Client: The target is a cyclase/dehydrase from Burkholderiaceae: MKVIAAAALLSITFNTYAVSNAYDLHLQVNPTAEQFQIIADFKVGLGLCQAVLFIRDYEAAKNFPGIKESKIISRTGNQILVERVVEEQILLIPVQMRSIVEYKEVSDQVLDFKQVSGDAKYYQGSWRLNPEGDGTRFQYRATIELSSLVPYSIAEYFIRNQMTKRFEAMADSATQRNAQKQFICK

The starting minibinder has 64 residues: DIEIEADFDGFRFRIRLTPEQYRKARSALKEIAREHGVDLDEDDFDAILAALFALNLSFGIDAQ

Structure prediction before any mutation:
Amino acid sequence: MKVIAAAALLSITFNTYAVSNAYDLHLQVNPTAEQFQIIADFKVGLGLCQAVLFIRDYEAAKNFPGIKESKIISRTGNQILVERVVEEQILLIPVQMRSIVEYKEVSDQVLDFKQVSGDAKYYQGSWRLNPEGDGTRFQYRATIELSSLVPYSIAEYFIRNQMTKRFEAMADSATQRNAQKQFICK
Amino acid sequence: DIEIEADFDGFRFRIRLTPEQYRKARSALKEIAREHGVDLDEDDFDAILAALFALNLSFGIDAQ
Repeated sequence: MKVIAAAALLSITFNTYAVSNAYDLHLQVNPTAEQFQIIADFKVGLGLCQAVLFIRDYEAAKNFPGIKESKIISRTGNQILVERVVEEQILLIPVQMRSIVEYKEVSDQVLDFKQVSGDAKYYQGSWRLNPEGDGTRFQYRATIELSSLVPYSIAEYFIRNQMTKRFEAMADSATQRNAQKQFICK
Repeated sequence: DIEIEADFDGFRFRIRLTPEQYRKARSALKEIAREHGVDLDEDDFDAILAALFALNLSFGIDAQ
């Protein structure tokens, strides 16, 4: 009996993610056979044009925490290849990875992505942007393949942690840069 | 240095760690496994570590 009451009180008193509440973040992580489906959405106080400029500013990603390099290496029609170096603290270890991400600018409101080079080629998905009130709802869908050796509960723990941190950081960046008038729309 | 590797359906992730980094990563994985009530096969630790590194790094590469 004693343990249950303490845990419930901690849950209730820790809205430590007030920033995530400001963006109305929803996150689903659905395990399947050897894959995880990640579905998320959040709202940012940007008009659609600013949101499109934000999500297509591929080289500005170098200013995002954990991204050391982000460079467009080709643009062919609506296909953009971006080379990135990412560094994260993983299991208390700083780790770097270099990769190439392919973006497809399908429409103003739809941006497809997939990792096409580097050490991992199992990650792809899509962004969809929809006007909502005075802002924009960012919708995210992705699938990721993972070794069946990784227990689902451990994989889900890492996915939830990283995706929550990432979406909150994206929303913060978009909001701050818009307040600094970095997105020029007419 | 110690090299660990994870394979993903025709794609391979490798990472090189110092002995100290390897010990820290392995210890952290054991703690997470214990917290989740999961018994990991000792023979699978390196592959699981490499897969977790690949997974976490991939989330950073699709940022804007």

What is the site like?

Consultant: The binder's second helix and tail lie between target strands and helices, among hydrophobic side chains and polar ones such as Arg84, Gln115 and Arg166. Its first helix covers target Leu91, Ile93 and Ile154. All structures and binding effects here are computed predictions, not measurements. Swapped residues are always the binder's, and the partners they touch are the target's.

Client: What about isoleucine 32 to tryptophan with asparagine 56 to phenylalanine?

Consultant: Ile32, in the first helix, touches Ile154 and Phe158; Asn56, in the second, touches Ile90 and hydrogen-bonds to Gln162. The design ranks lower. No reliable binding arrangement emerges, perhaps because one or both rings are too bulky.

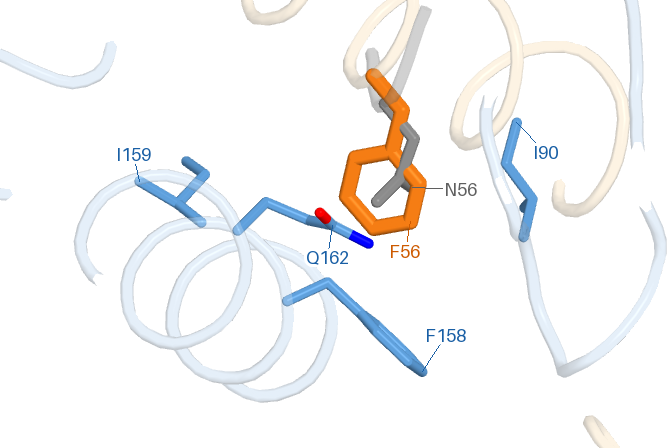
Asparagine 56 to phenylalanine near target Ile90 and Gln162, with the old side chain gray, the new orange and target residues blue. The close-ups each come from a single predicted structure, whose polar contacts are dashed; only those that persist from model to model count as bonds in the text.

Client: And leucine 57 to isoleucine with aspartate 62 to tryptophan?

Consultant: Both sit in the second helix, Leu57 against Ile90, Val95 and Met97, and Asp62 hydrogen-bonded to Tyr123 and Tyr140. The pair is predicted to weaken binding. Ile57 only grazes Glu88 and Trp62 finds no lasting partner, suggesting a poor fit.

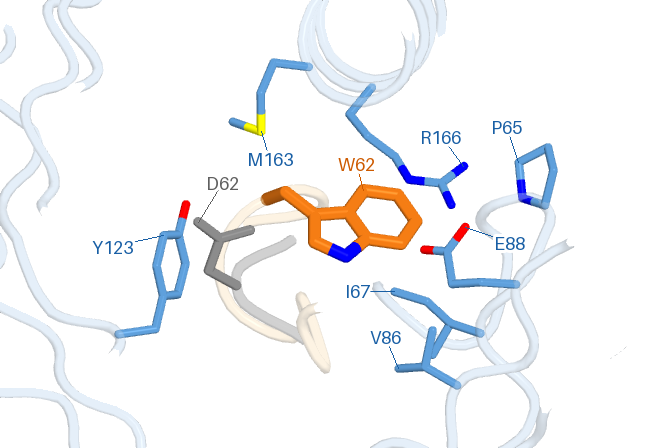
Aspartate 62 to tryptophan, with target Tyr123, Met163 and Arg166.

Client: Leucine 40 to asparagine with asparagine 56 to tryptophan?

Consultant: Leu40 rests on Pro151 from a loop, while Asn56 meets Ile90 and Gln162. This ranks far lower. The binder's placement becomes uncertain; crowding at 56 or lost hydrophobic contact at 40 could be responsible.

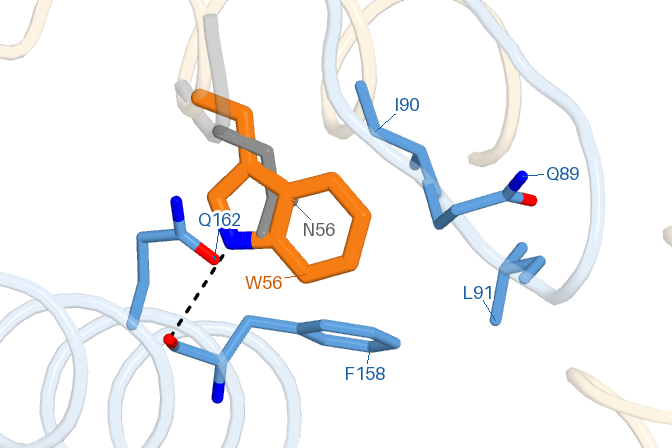
Asparagine 56 to tryptophan, with target Ile90, Phe158 and Gln162.

Client: How about phenylalanine 11 to leucine, glutamine 21 to histidine and aspartate 62 to leucine?

Consultant: Phe11, on the second strand, lies along Asp119 to Lys121; Gln21, in the first helix, touches Ile93; Asp62 bonds to the two tyrosines. The design ranks worse. Leu11 loses steady contact, His21 adds Pro94, and Leu62 meets Val101, Phe113 and Tyr123 without those hydrogen bonds. Either loss may matter.

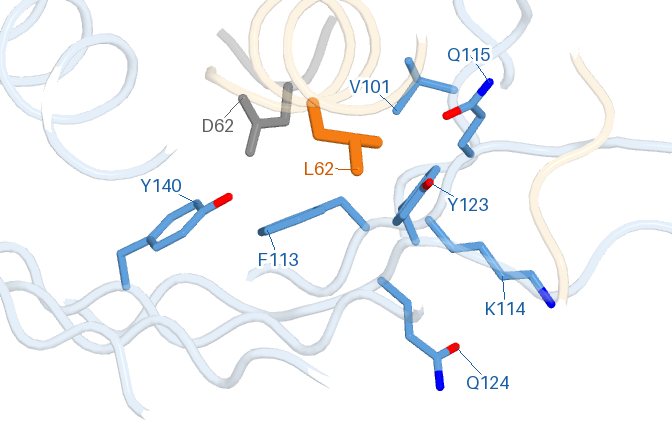
Aspartate 62 to leucine, with target Phe113, Tyr123 and Tyr140.

Client: Alanine 25 to serine?

Consultant: Ala25 touches Leu91 from the first helix. The swap is predicted to strengthen binding and enters the parent sequence, the base for subsequent designs. Ser25 only brushes Leu91 and Ile93, while binder Ala28 gains Leu92. The helix may settle differently, though the contacts offer little explanation.

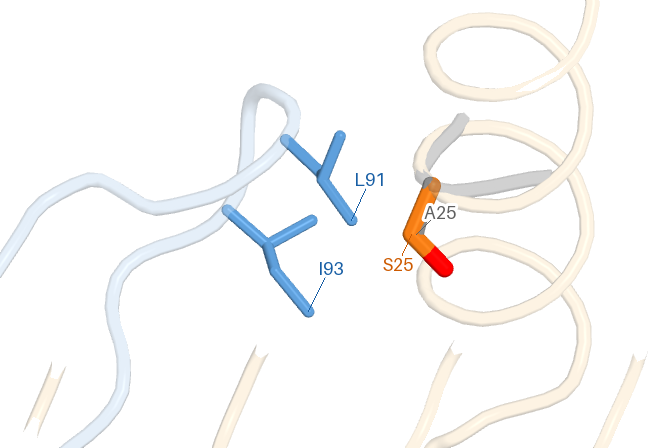
Alanine 25 to serine, with target Leu91 and Ile93.

Client: Aspartate 62 to asparagine with alanine 63 to serine?

Consultant: In this parent sequence, Asp62 bonds to both tyrosines and forms a salt bridge with Arg166. Ala63, in the tail, touches Phe64, and its backbone bonds to Arg84. The design ranks far higher, and both swaps carry forward. Asn62 now hydrogen-bonds to Gln115, and Ser63 to Arg166. Neutral polar groups may suit this pocket better, but neither swap can be credited alone.

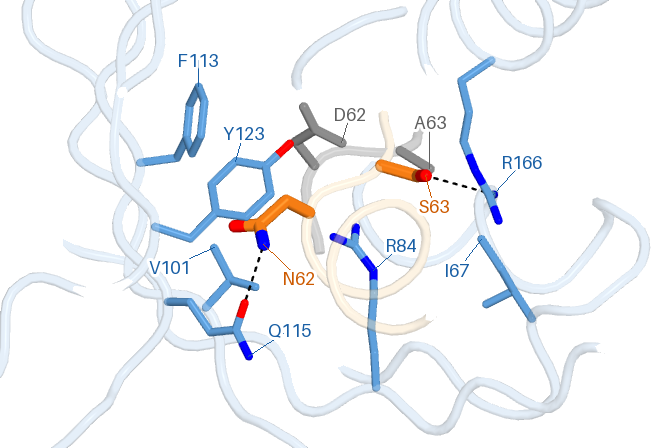
Aspartate 62 to asparagine and alanine 63 to serine, with target Arg84, Gln115 and Arg166.

Client: What of aspartate 9 to asparagine, asparagine 56 to valine and glutamine 64 to leucine?

Consultant: Asp9 sits in a loop near the likewise negative Glu145. Asn56 touches Ile90 and Phe158, and the terminal Gln64 hydrogen-bonds to Tyr103 and the Ile55 backbone. This ranks better, so all three join the parent sequence. Asn9 hydrogen-bonds to Glu145, Val56 fits against Ile90, Phe158 and Gln162, and Leu64 nestles among Phe64, Ile67 and Met170. Relieved repulsion and better hydrophobic packing may both contribute.

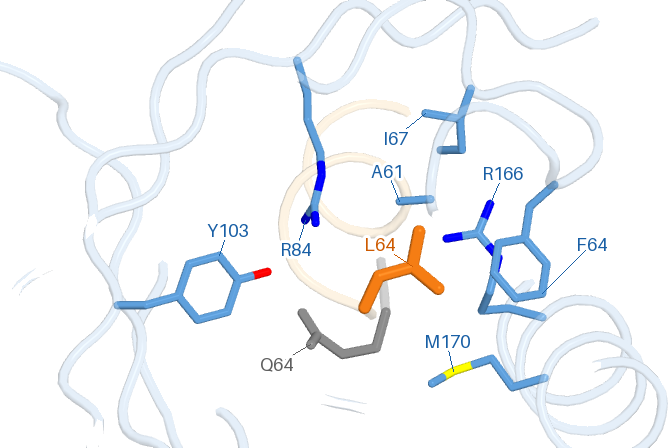
Glutamine 64 to leucine, with target Phe64, Ile67 and Met170.

Client: Glutamate 35 to isoleucine with serine 63 to asparagine?

Consultant: Glu35, in the first helix, has no stable partner; Ser63 touches Tyr140 and bonds to Arg166. The ranking is about level, and the parent sequence stays. Ile35 is also unengaged, while Asn63 meets Ala61, Phe64 and Arg84, possibly offsetting the lost bond.

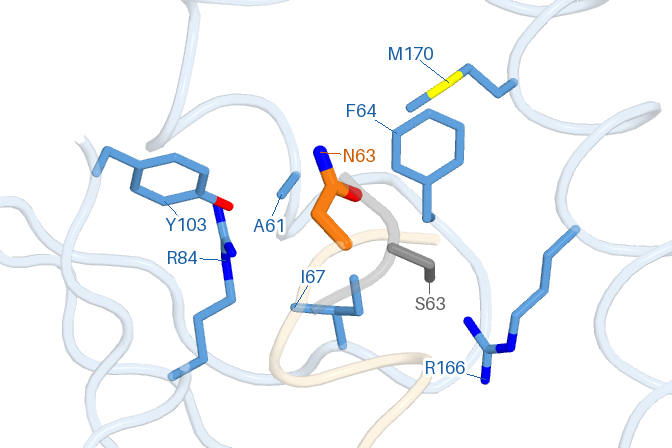
Serine 63 to asparagine, with target Ala61, Phe64 and Arg84.

Client: Asparagine 62 to serine?

Consultant: Asn62 touches Phe113 and Tyr123 and bonds to Gln115. Predicted binding hardly changes, so asparagine remains. Ser62 keeps Tyr123 and a backbone bond to Tyr140, suggesting that this position's bond to Gln115 is dispensable.

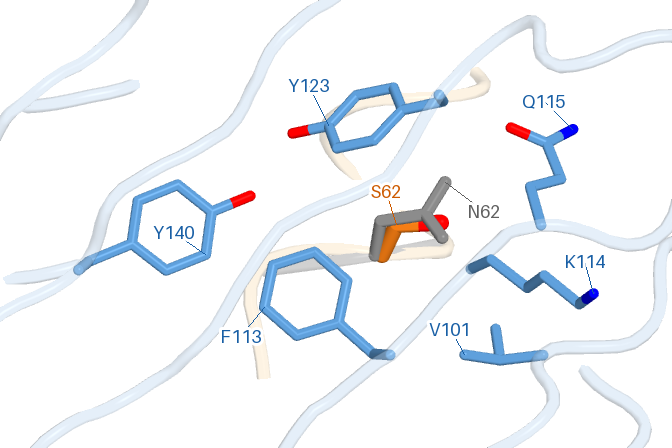
Asparagine 62 to serine, with target Gln115, Tyr123 and Tyr140.

Client: Alanine 28 to leucine, alanine 54 to leucine and serine 63 to tyrosine?

Consultant: Ala28 touches Leu91 and Leu92, Ala54 skims Met97 and Tyr122 from the second helix, and Ser63 bonds to Arg166. Together they rank lower. The leucines keep the same neighbours, but Tyr63 gives up that bond and contacts the patch binder Leu64 uses. Competition within the tail is one possible cause.

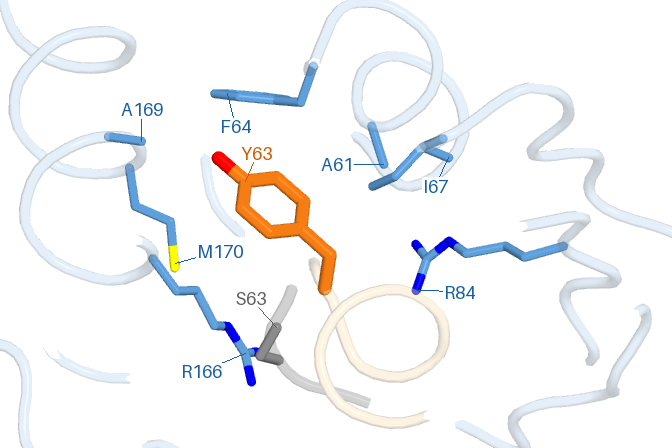
Serine 63 to tyrosine, with target Phe64, Ile67 and Met170.

Client: What does phenylalanine 59 to leucine do?

Consultant: Phe59 reaches from the second helix to Ile38, Ile159, Met163 and Phe167, among others. The design ranks about the same and is not adopted. Leu59 retains Ile159, Gln162 and Met163 and adds Tyr123, so a smaller hydrophobic group seems sufficient.

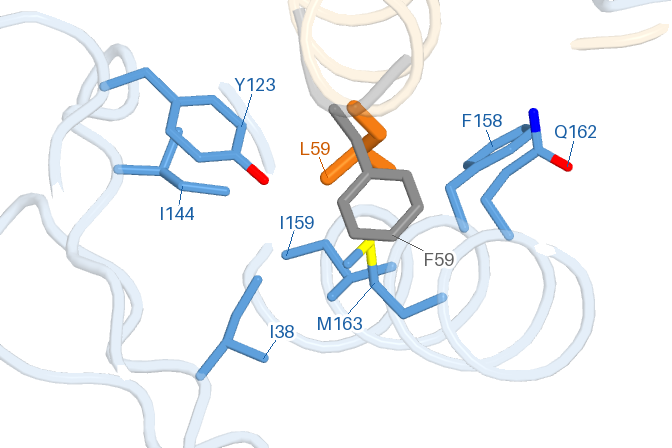
Phenylalanine 59 to leucine, with target Tyr123, Ile159 and Met163.

Client: Valine 56 to proline?

Consultant: Val56 touches Ile90, Phe158 and Gln162. The swap is predicted to weaken binding greatly. Pro56 keeps only Ile90, and the binder shifts. Proline lacks the backbone hydrogen a helix needs, so it probably distorts this one.

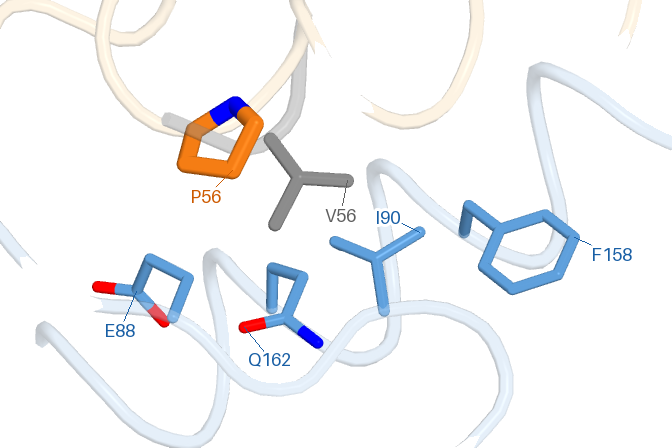
Valine 56 to proline, with target Ile90, Phe158 and Gln162.

Client: Serine 25 to asparagine?

Consultant: Ser25 now rests against Ile93. This ranks far worse. Asn25 gains a hydrogen bond to the Leu91 backbone, but binder Lys24 loses Ile93 and binder Asn9 loses its bond to Glu145. The larger side chain may nudge the binder out of position.

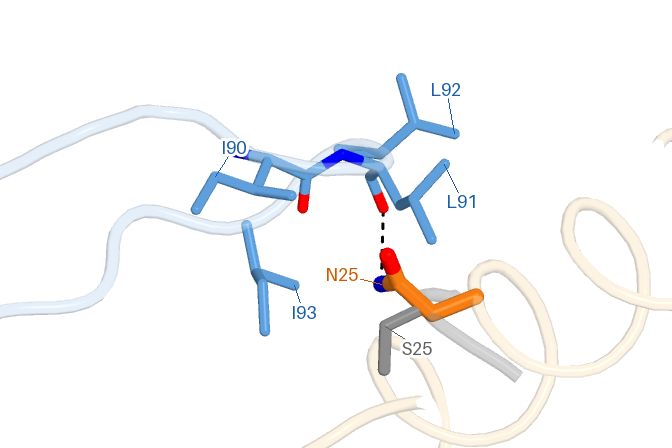
Serine 25 to asparagine, with target Leu91 and Ile93.

Client: Leucine 55 to lysine with phenylalanine 59 to tyrosine?

Consultant: Leu55 touches Ile144, Ala155 and Ile159, a helical turn from where Phe59 meets Met163 and Phe167. The design ranks much lower. Lys55 turns to Leu146 and the Glu145 backbone, while Tyr59 touches Ile144, Ile159 and Met163. Bringing a charge or a hydroxyl into this greasy region is probably costly.

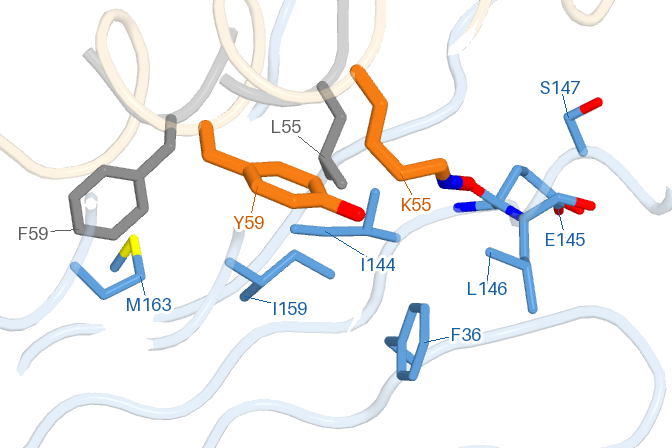
Leucine 55 to lysine and phenylalanine 59 to tyrosine, with target Ile144, Glu145 and Ile159.

Client: Glutamine 21 to methionine, leucine 57 to isoleucine and leucine 64 to aspartate?

Consultant: Gln21 touches Ile93, Leu57 contacts strand residues including Glu88 and Ile90, and Leu64 lies among Phe64, Ile67 and Met170. These are predicted to weaken binding sharply. Met21 adds Pro94, Ile57 loses Glu88 and Ile90, and Asp64 leaves its patch for a salt bridge with Arg84. Lost packing plausibly outweighs the new charge pair.

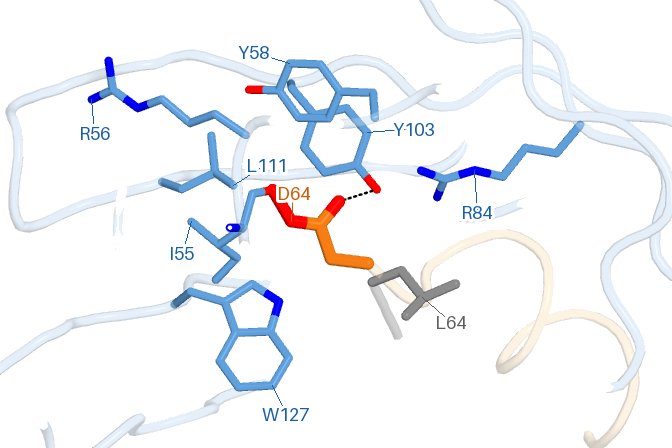
Leucine 64 to aspartate, with target Ile55, Arg84 and Tyr103.

Client: Alanine 33 to glutamine?

Consultant: Ala33, in the first helix, just reaches Ile154. The ranking is essentially unchanged, and alanine stays. Gln33 makes the same glancing contact, so the position looks peripheral.

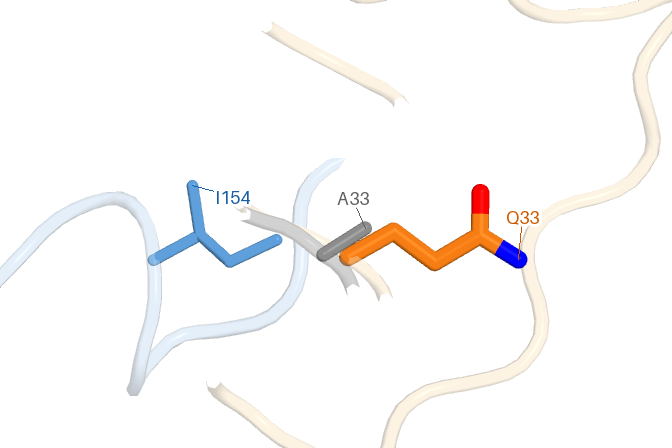
Alanine 33 to glutamine, with target Ile154.

Client: Which design ranks highest overall?

Consultant: The parent sequence carrying binder Asn9, Ser25, Val56, Asn62, Ser63 and Leu64. It ranks far above the start, with a confidently predicted interface: DIEIEADFNGFRFRIRLTPEQYRKSRSALKEIAREHGVDLDEDDFDAILAALFALVLSFGINSL

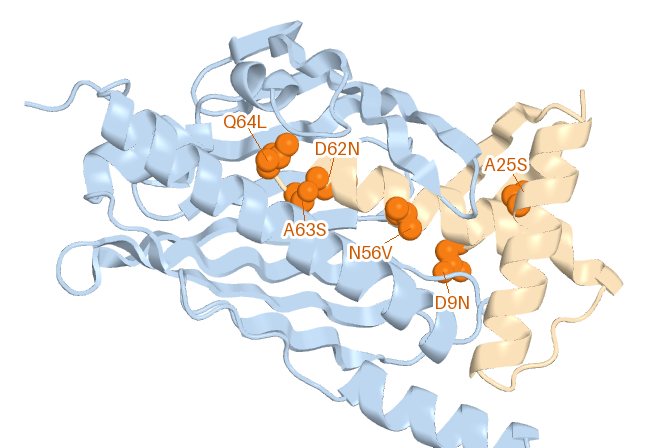
The whole final complex, with the target pale blue, the binder pale orange and side chains that differ from the start as orange spheres.

Client: So what does this target want from a binder?

Consultant: The predictions favor a hydrophobic second helix: Leu55 against target Ile144 and Ile159, compact Val56 against Ile90 and Phe158, Leu57 on the target's strands, and phenylalanine or leucine at 59. Beyond that they favor small, neutral polar residues at binder 62 and 63, then leucine at 64 for target Phe64, Ile67 and Met170. Serine suits binder 25, and asparagine suits 9, beside target Glu145.

They disfavor proline at 56 and asparagine at 25. Less certainly, because those swaps come in combinations, they argue against large rings at 56, 62 or 63, isoleucine at 57, and charge at 55 or 64.